Side-chain replacements in a minibinder against a PPOX class enzyme

The target was a PPOX class probable F420-dependent enzyme from Streptosporangiales.

Target sequence: MGKLNEDAKELLRRPIHGWATTVRSDGSLHNTVVWVDVDGDDVVFNTALGRVKDRNLRADPRVSVSVLDPENAFHLVSVSGTAKLEEEGADEVIDRLAKKYLGVDTYPYRQPGEERVTVRVTPEQVVYSPGR

Starting minibinder sequence: SAASMRQFQRLYEEAMARSPTPEDGLSRLNDAVLRNFVGRELYEAAAMIFDLQIILRHEPNPEAADRKMREAIRERIREERERDRANGIDPDQ

Predicted starting complex, target first:
Amino acid sequence: MGKLNEDAKELLRRPIHGWATTVRSDGSLHNTVVWVDVDGDDVVFNTALGRVKDRNLRADPRVSVSVLDPENAFHLVSVSGTAKLEEEGADEVIDRLAKKYLGVDTYPYRQPGEERVTVRVTPEQVVYSPGR
Amino acid sequence: SAASMRQFQRLYEEAMARSPTPEDGLSRLNDAVLRNFVGRELYEAAAMIFDLQIILRHEPNPEAADRKMREAIRERIREERERDRANGIDPDQ
């Protein structure tokens, strides 16, 4: 099966925006920009309860996450797999992502009543282009 | 660069014009960006889309959200024009 090698993980650890693709109830695709990170062999990103991604993944856990190197158009990673939605610990995850991408200790864009959800993607297929 | 952000602005306008809601518009914009940008320009466009997503989440009135997103794009273009000049690039190319 596809697993992330260390070069792919290194790219995913960079503060580069990624794209997450999820499947709508009518079979069409929904694609949004996300912050991403690696946790062990998994790719993680974070959303909020009730968002389109959250609703799509609860109905159909198939997900794709892609990150492209801004300095090399041929250096990229694309991961497809099955999502696990984790509500416990999700506030800490979005805070760590805010630290990675913005350099701040806490996520500054929370709204009243917002509940964070971590999306954990176990890779089933990995495309890694080293750009060389 | 100012040129790449002006292209982003045109894609934004096309996406919003074809969409019944700003949410659908940003989804359409994201697809257009993936088709039209590569490398550093794609990265910069992705970062801009992320910022627009934040604006949309924080402004419940769709017309006000559109207005704020357009202003954010214009501001980014102004910033890119200044960066271009500092690097000896004609910002009006």

All structures and binding effects described here were computed rather than measured.

The first step was H58→I in binder helix 3, where the histidine lay against target Y109 and Q111 and hydrogen-bonded to the Y109 backbone. In its presence, predicted binding appeared essentially unaffected. Isoleucine only grazed both residues, suggesting that the histidine's contacts contributed little. The starting design remained the parent sequence, the best so far and the basis for the next step.

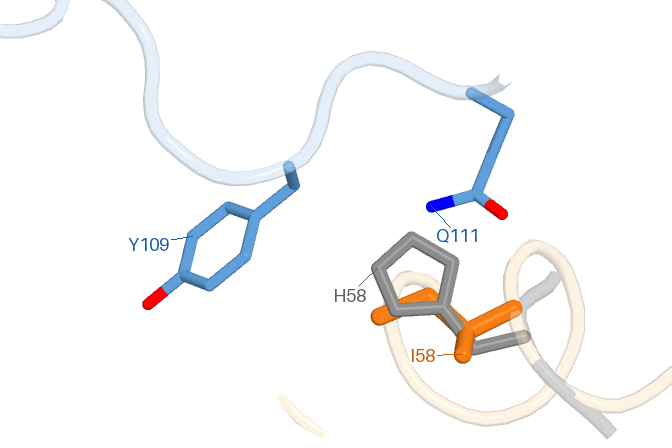
H58→I beside target Y109 and Q111, with the old side chain gray, the new one orange and target residues blue. Dashes in these pictures mark polar contacts in a single prediction; the description keeps to bonds found in a majority of the models.

The second step was R40→Y + Q53→Y. Binder R40 had a backbone hydrogen bond to target P70 and a salt bridge to E71, while Q53 hydrogen-bonded to the target V33 backbone. The model left the interface about as strong as before, and the pair was not kept. Y40 retained the backbone bond and rested on P70, whereas Y53 merely brushed target T32. The lost polar contacts may have been dispensable, or offset by the new packing.

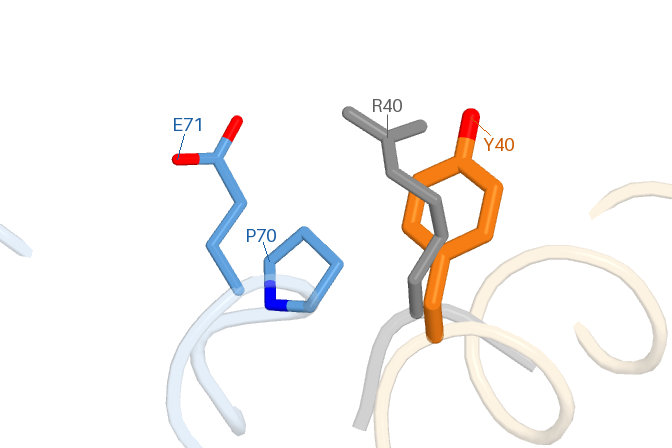
R40→Y with target P70 and E71.

L34→S + R40→G altered the same arginine and a helix 2 leucine that lay on target W19. Carrying both, the binder was greatly impaired in predicted binding, and the model could not place it reliably. Serine may have removed useful hydrophobic cover, and glycine may have loosened helix 3, but neither was tested alone.

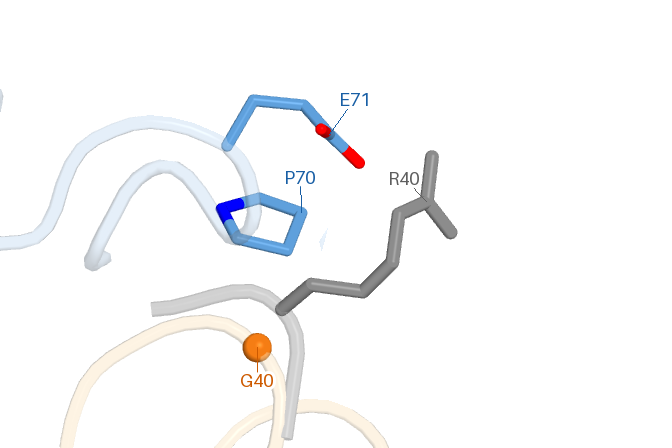
R40→G with target P70 and E71.

I49→W + F50→L changed two neighbors in helix 3: I49 touched target V33, and F50 spanned target H17, V33, V34 and W35. Once these replacements were made, the modelled interaction was severely undermined, with no dependable arrangement of the complex. Crowding by tryptophan, loss of the phenyl ring, or both could have been responsible.

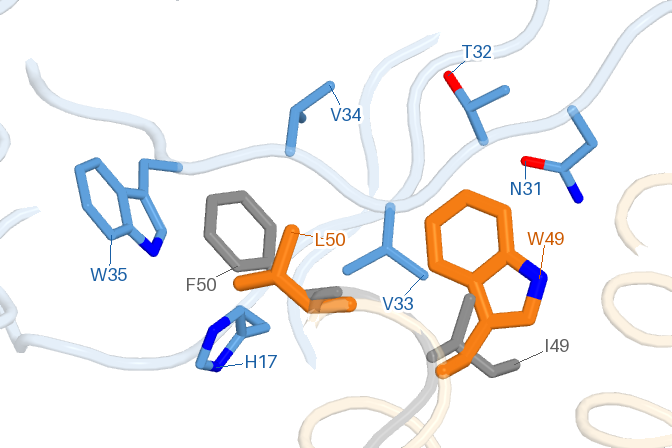
I49→W + F50→L laid onto the earlier design's pose, near target H17, V33, V34 and W35.

E23→V + D31→Y lay in helix 2, where E23 had no lasting target contact and D31 scarcely reached target N31. This variant was predicted to bind better and became the parent sequence. Y31 settled against N31, while V23 found no steady partner. The contacts alone could not establish which replacement mattered.

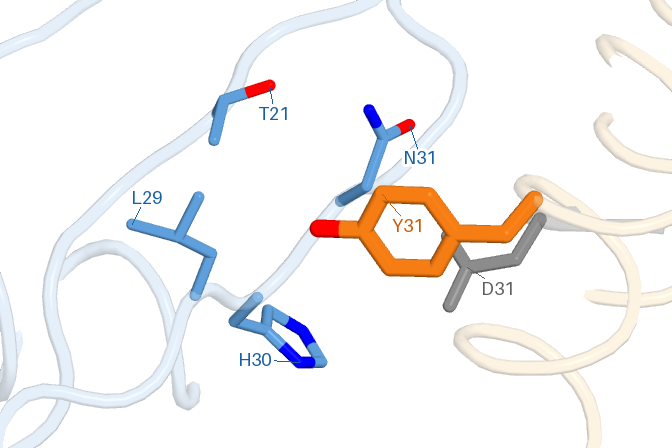
D31→Y with target T21, L29, H30 and N31.

F50→M replaced the binder ring that covered target H17, V33, V34 and W35. Per the model, it probably lowered affinity. Methionine reached the same residues, and binder A46 gained contact with H17, so the partners did not explain the loss. A flexible chain may have filled this patch less well than a rigid, flat ring.

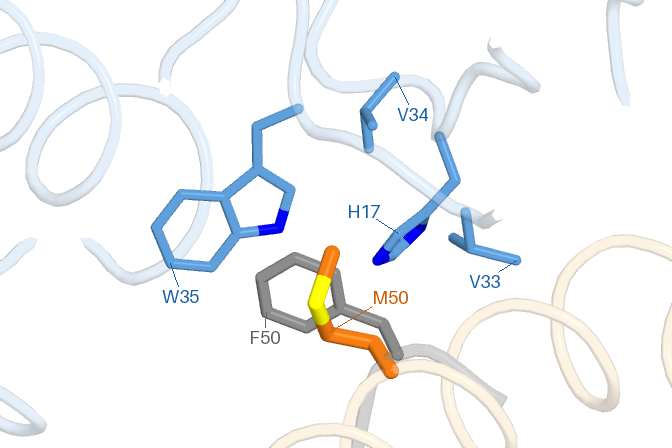
F50→M with target H17, V33, V34 and W35.

N30→T + Q53→F exchanged two binder amides. N30 hydrogen-bonded to target W19 and the N31 backbone, and Q53 to the target V33 backbone. In the presence of this pair, predicted binding appeared sharply diminished. No trustworthy pose emerged, so the loss of those bonds was only a possible cause.

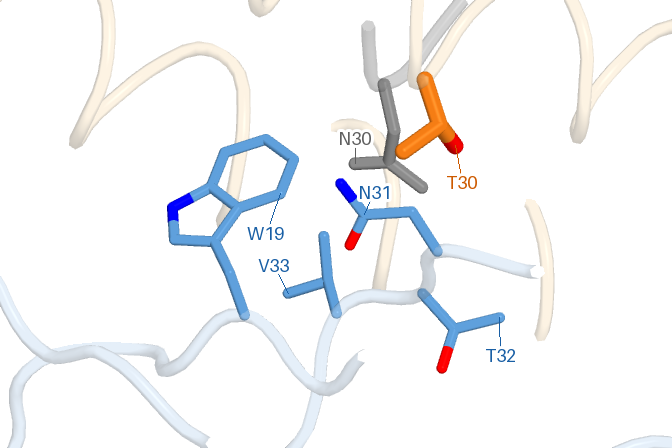
N30→T with target W19, N31, T32 and V33.

N30→T + A46→V combined the same threonine with a change to a binder alanine that sat against target W19 and V33. The model indicated a weakened interface. T30 touched target N31 without the asparagine's hydrogen bonds, and V46 retained only V33. Binder L42 shifted from target W19 to L68, and F50 lost target V34, suggesting that the branched side chains had disturbed a close fit.

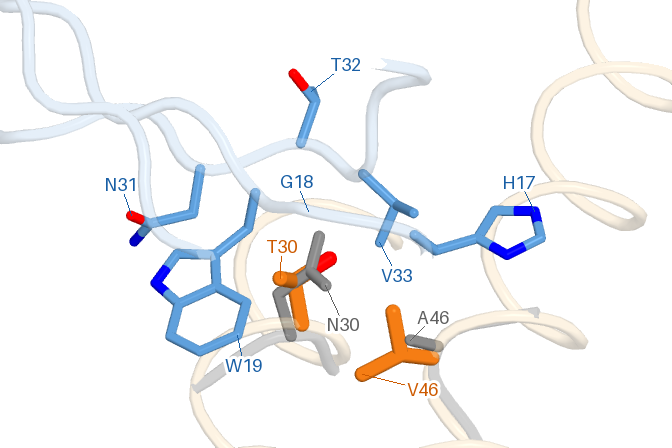
N30→T + A46→V with target H17, W19, N31 and V33.

I49→Q + F50→N put amides in place of the hydrophobic binder pair over target V33 and its neighbors. Carrying them, the binder was far poorer in computed binding than the parent sequence and could not be positioned with confidence. Polar groups are costly to bury without hydrogen-bond partners, which plausibly made them ill suited to this patch.

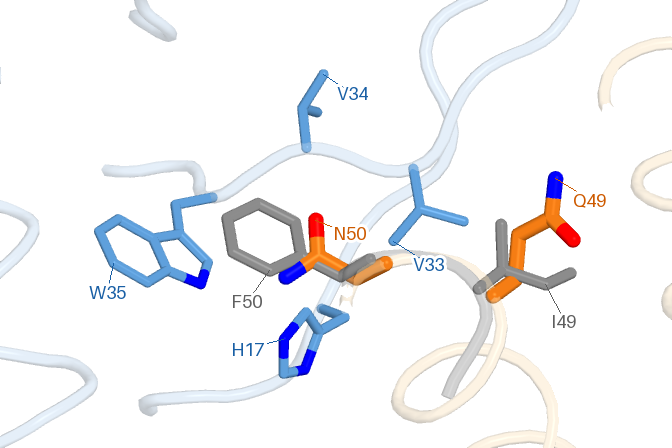
I49→Q + F50→N laid onto the earlier design's pose, near target H17, V33, V34 and W35.

L42→I moved the branch point of a binder side chain resting on target W19. Once it was made, the predicted interaction was undermined. I42 kept W19 and added target L68, but binder Y31 lost its contact with target N31. Even an isomer could apparently change how the two helices were seated.

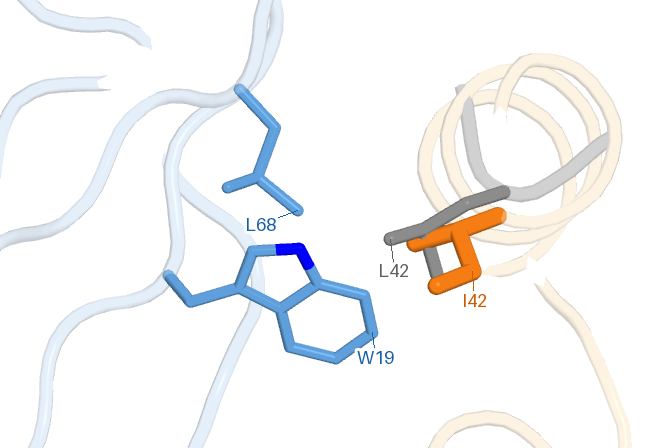
L42→I with target W19 and L68.

Y31→D restored the binder's original aspartate in place of the tyrosine lying on target N31. This variant bound better in the model and became the parent sequence. D31 now hydrogen-bonded to N31, and binder S27 to target R24, although binder N30 lost its bond to target W19. Since only E23→V now separated the design from the start, the earlier gain could be assigned to the valine, though its contacts at that step had not shown why.

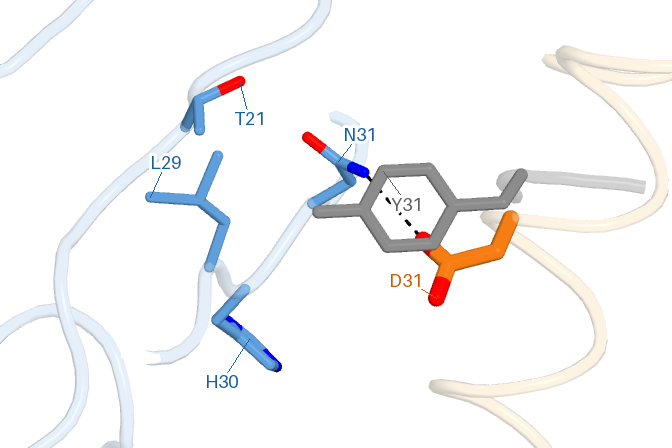
Y31→D with target T21, L29, H30 and N31.

Next came N30→A + R57→D. Binder N30 contacted target W19 and bonded to the N31 backbone; R57 made a backbone hydrogen bond with target Q111 but sat close to the positive target residues R51 and K53. Per the model, the pair probably raised affinity greatly, and it was carried forward. A30 nestled against W19 and N31, and D57 formed a salt bridge with R51. Binder D24 also gained a salt bridge with target R24, and S27 a bond to the N31 backbone. Turning repulsion into attraction was a likely reason, although the alanine's share was not isolated.

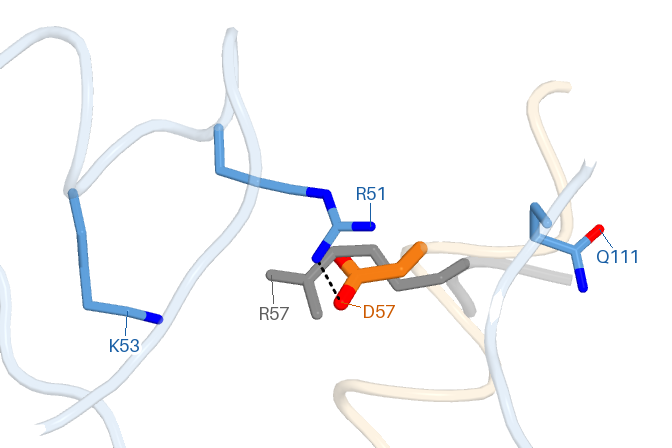
R57→D with target R51, K53 and Q111.

S27→V replaced the binder serine that touched target H30 and bonded to the N31 backbone. With valine present, predicted binding appeared diminished. The H30 contact survived, but the hydrogen bond disappeared, as did the contacts of binder A30 and D31 with target N31, and of L42 with target W19. The small hydroxyl side chain probably helped to seat helix 2.

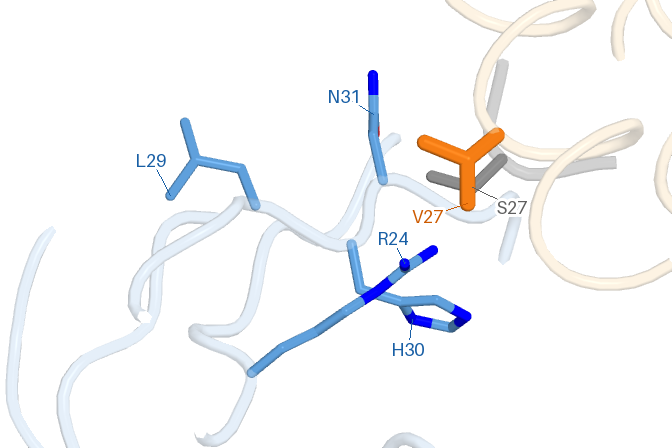
S27→V with target R24, L29, H30 and N31.

A30→Y + G39→Y enlarged two small binder residues, the alanine against target W19 and N31 and a loop glycine just within reach of target P70. The model predicted a much weaker interface. Y30 added target T32, and Y39 spread over target L68, D69, P70, N72 and A73, bonding to the D69 backbone. However, binder D24 lost its salt bridge, and binder S27 and R40 their bonds to the target backbone. The added bulk seemed to displace established polar contacts.

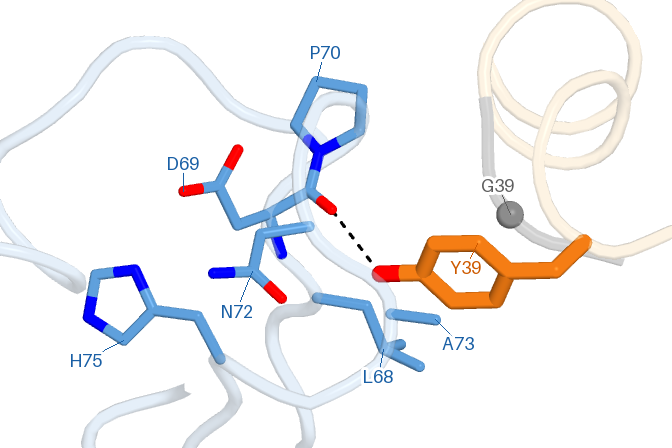
G39→Y with the old binder laid onto the new pose, near target L68, D69, P70, N72 and A73.

G39→M + F50→V changed that glycine and the binder phenylalanine over target H17, V33, V34 and W35. Relative to the parent sequence, this binder was severely impaired in predicted binding. M39 reached target L68 and A73, V50 held only V33 and W35, and binder Y43 moved from target I16 to H17. Valine probably underfilled the patch, though methionine may also have contributed.

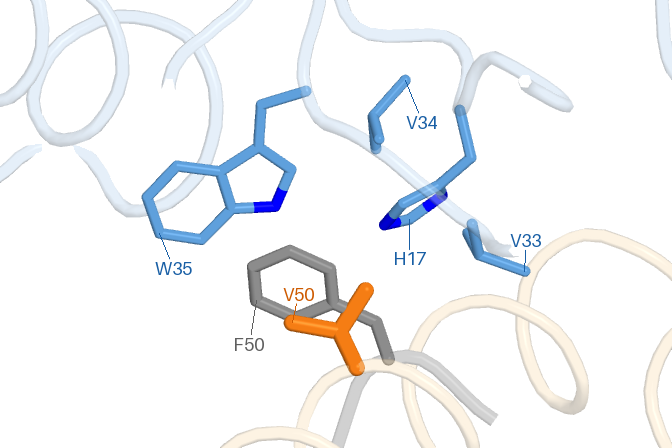
F50→V with target H17, V33, V34 and W35.

F50→Y + Q53→D added a hydroxyl to the same ring and replaced the binder glutamine bonded to the target V33 backbone. Once both were made, the computed interaction was weakened. Y50 kept the phenylalanine's partners, but D53 made no persistent contact. Aspartate is shorter and cannot donate that hydrogen bond; yet the second step had lost the bond without net cost, so the new charge or the hydroxyl may also have mattered.

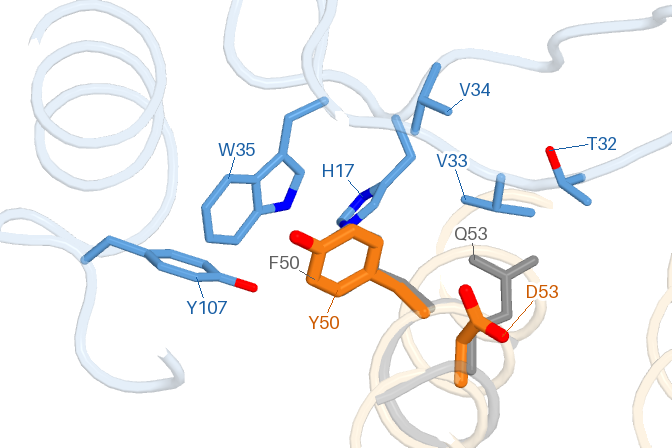
F50→Y + Q53→D with target H17, V33, V34, W35 and Y107.

A30→Q + Q53→Y enlarged the binder residues facing target W19 and N31 and target V33, respectively. This variant was predicted to bind far worse, and no reliable pose was found. Because Y53 had been tolerated in an earlier pairing, crowding by Q30 was the likelier explanation, though an unproven one.

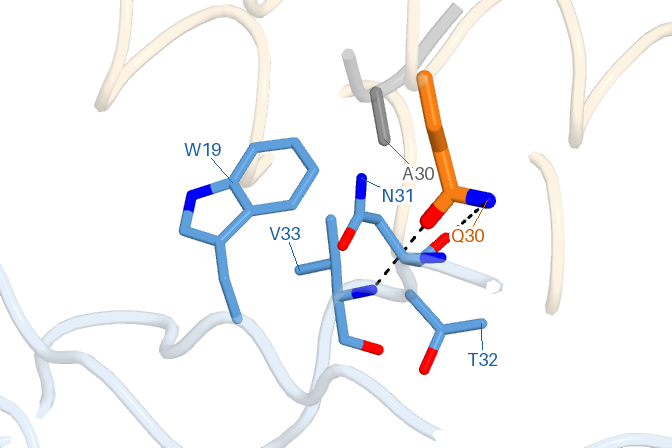
A30→Q with target W19, N31, T32 and V33.

D24→W + G39→I replaced the binder aspartate paired with target R24 and the glycine near target P70. Per the model, these replacements probably reduced affinity. W24 lay against R24 without a salt bridge, and I39 contacted target L68, P70 and A73. Binder R40 lost its backbone bond to P70, while L42 and Y43 lost target W19 and I16, respectively. New packing apparently failed to repay what it displaced.

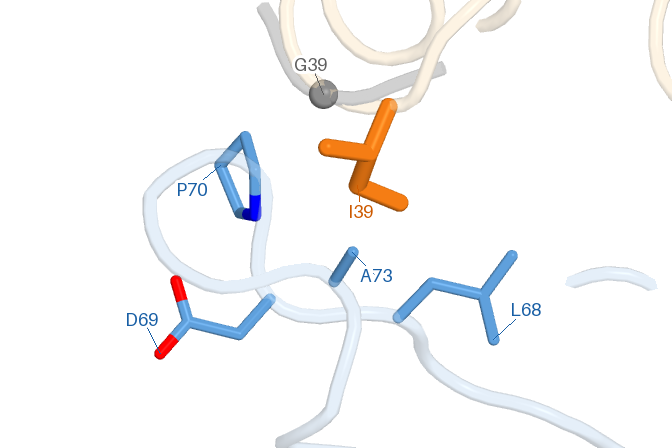
G39→I with target L68, D69, P70 and A73.

The best design overall carried E23→V + N30→A + R57→D. It was predicted to bind far better than the start, through a confidently modelled interface in which binder V23 rested on target V52.

Final sequence: SAASMRQFQRLYEEAMARSPTPVDGLSRLADAVLRNFVGRELYEAAAMIFDLQIILDHEPNPEAADRKMREAIRERIREERERDRANGIDPDQ

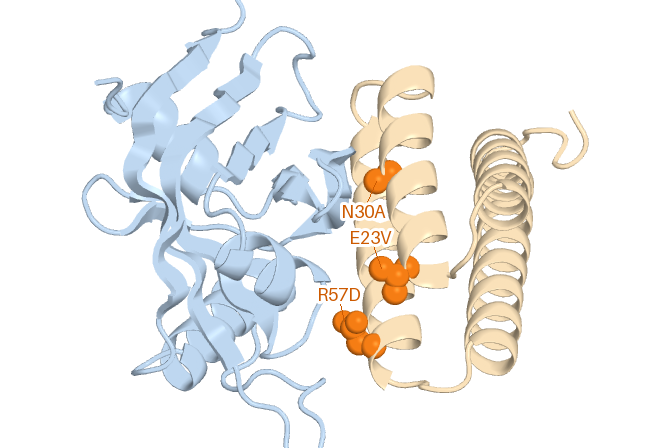
The final complex, with the target pale blue, the binder pale orange and side chains that differ from the start as orange spheres.

The predictions favored a hydrophobic center, with binder L34, L42, A46 and I49 around target W19, and F50 across target H17, V33, V34 and W35. Single replacements supported leucine over isoleucine at 42 and phenylalanine over methionine at 50. Along binder helix 2, they supported valine at 23, serine at 27 and aspartate at 31, the latter two hydrogen-bonding to target N31. Paired replacements pointed, less directly, to a small alanine at 30 and to aspartates at 24 and 57 opposite target R24 and R51. Binder position 58 tolerated isoleucine, and 40 and 53 together tolerated tyrosine. The predictions disfavored designs with bulk at 30 or 39, polar residues in the hydrophobic center, or positive charge facing target R51 and K53.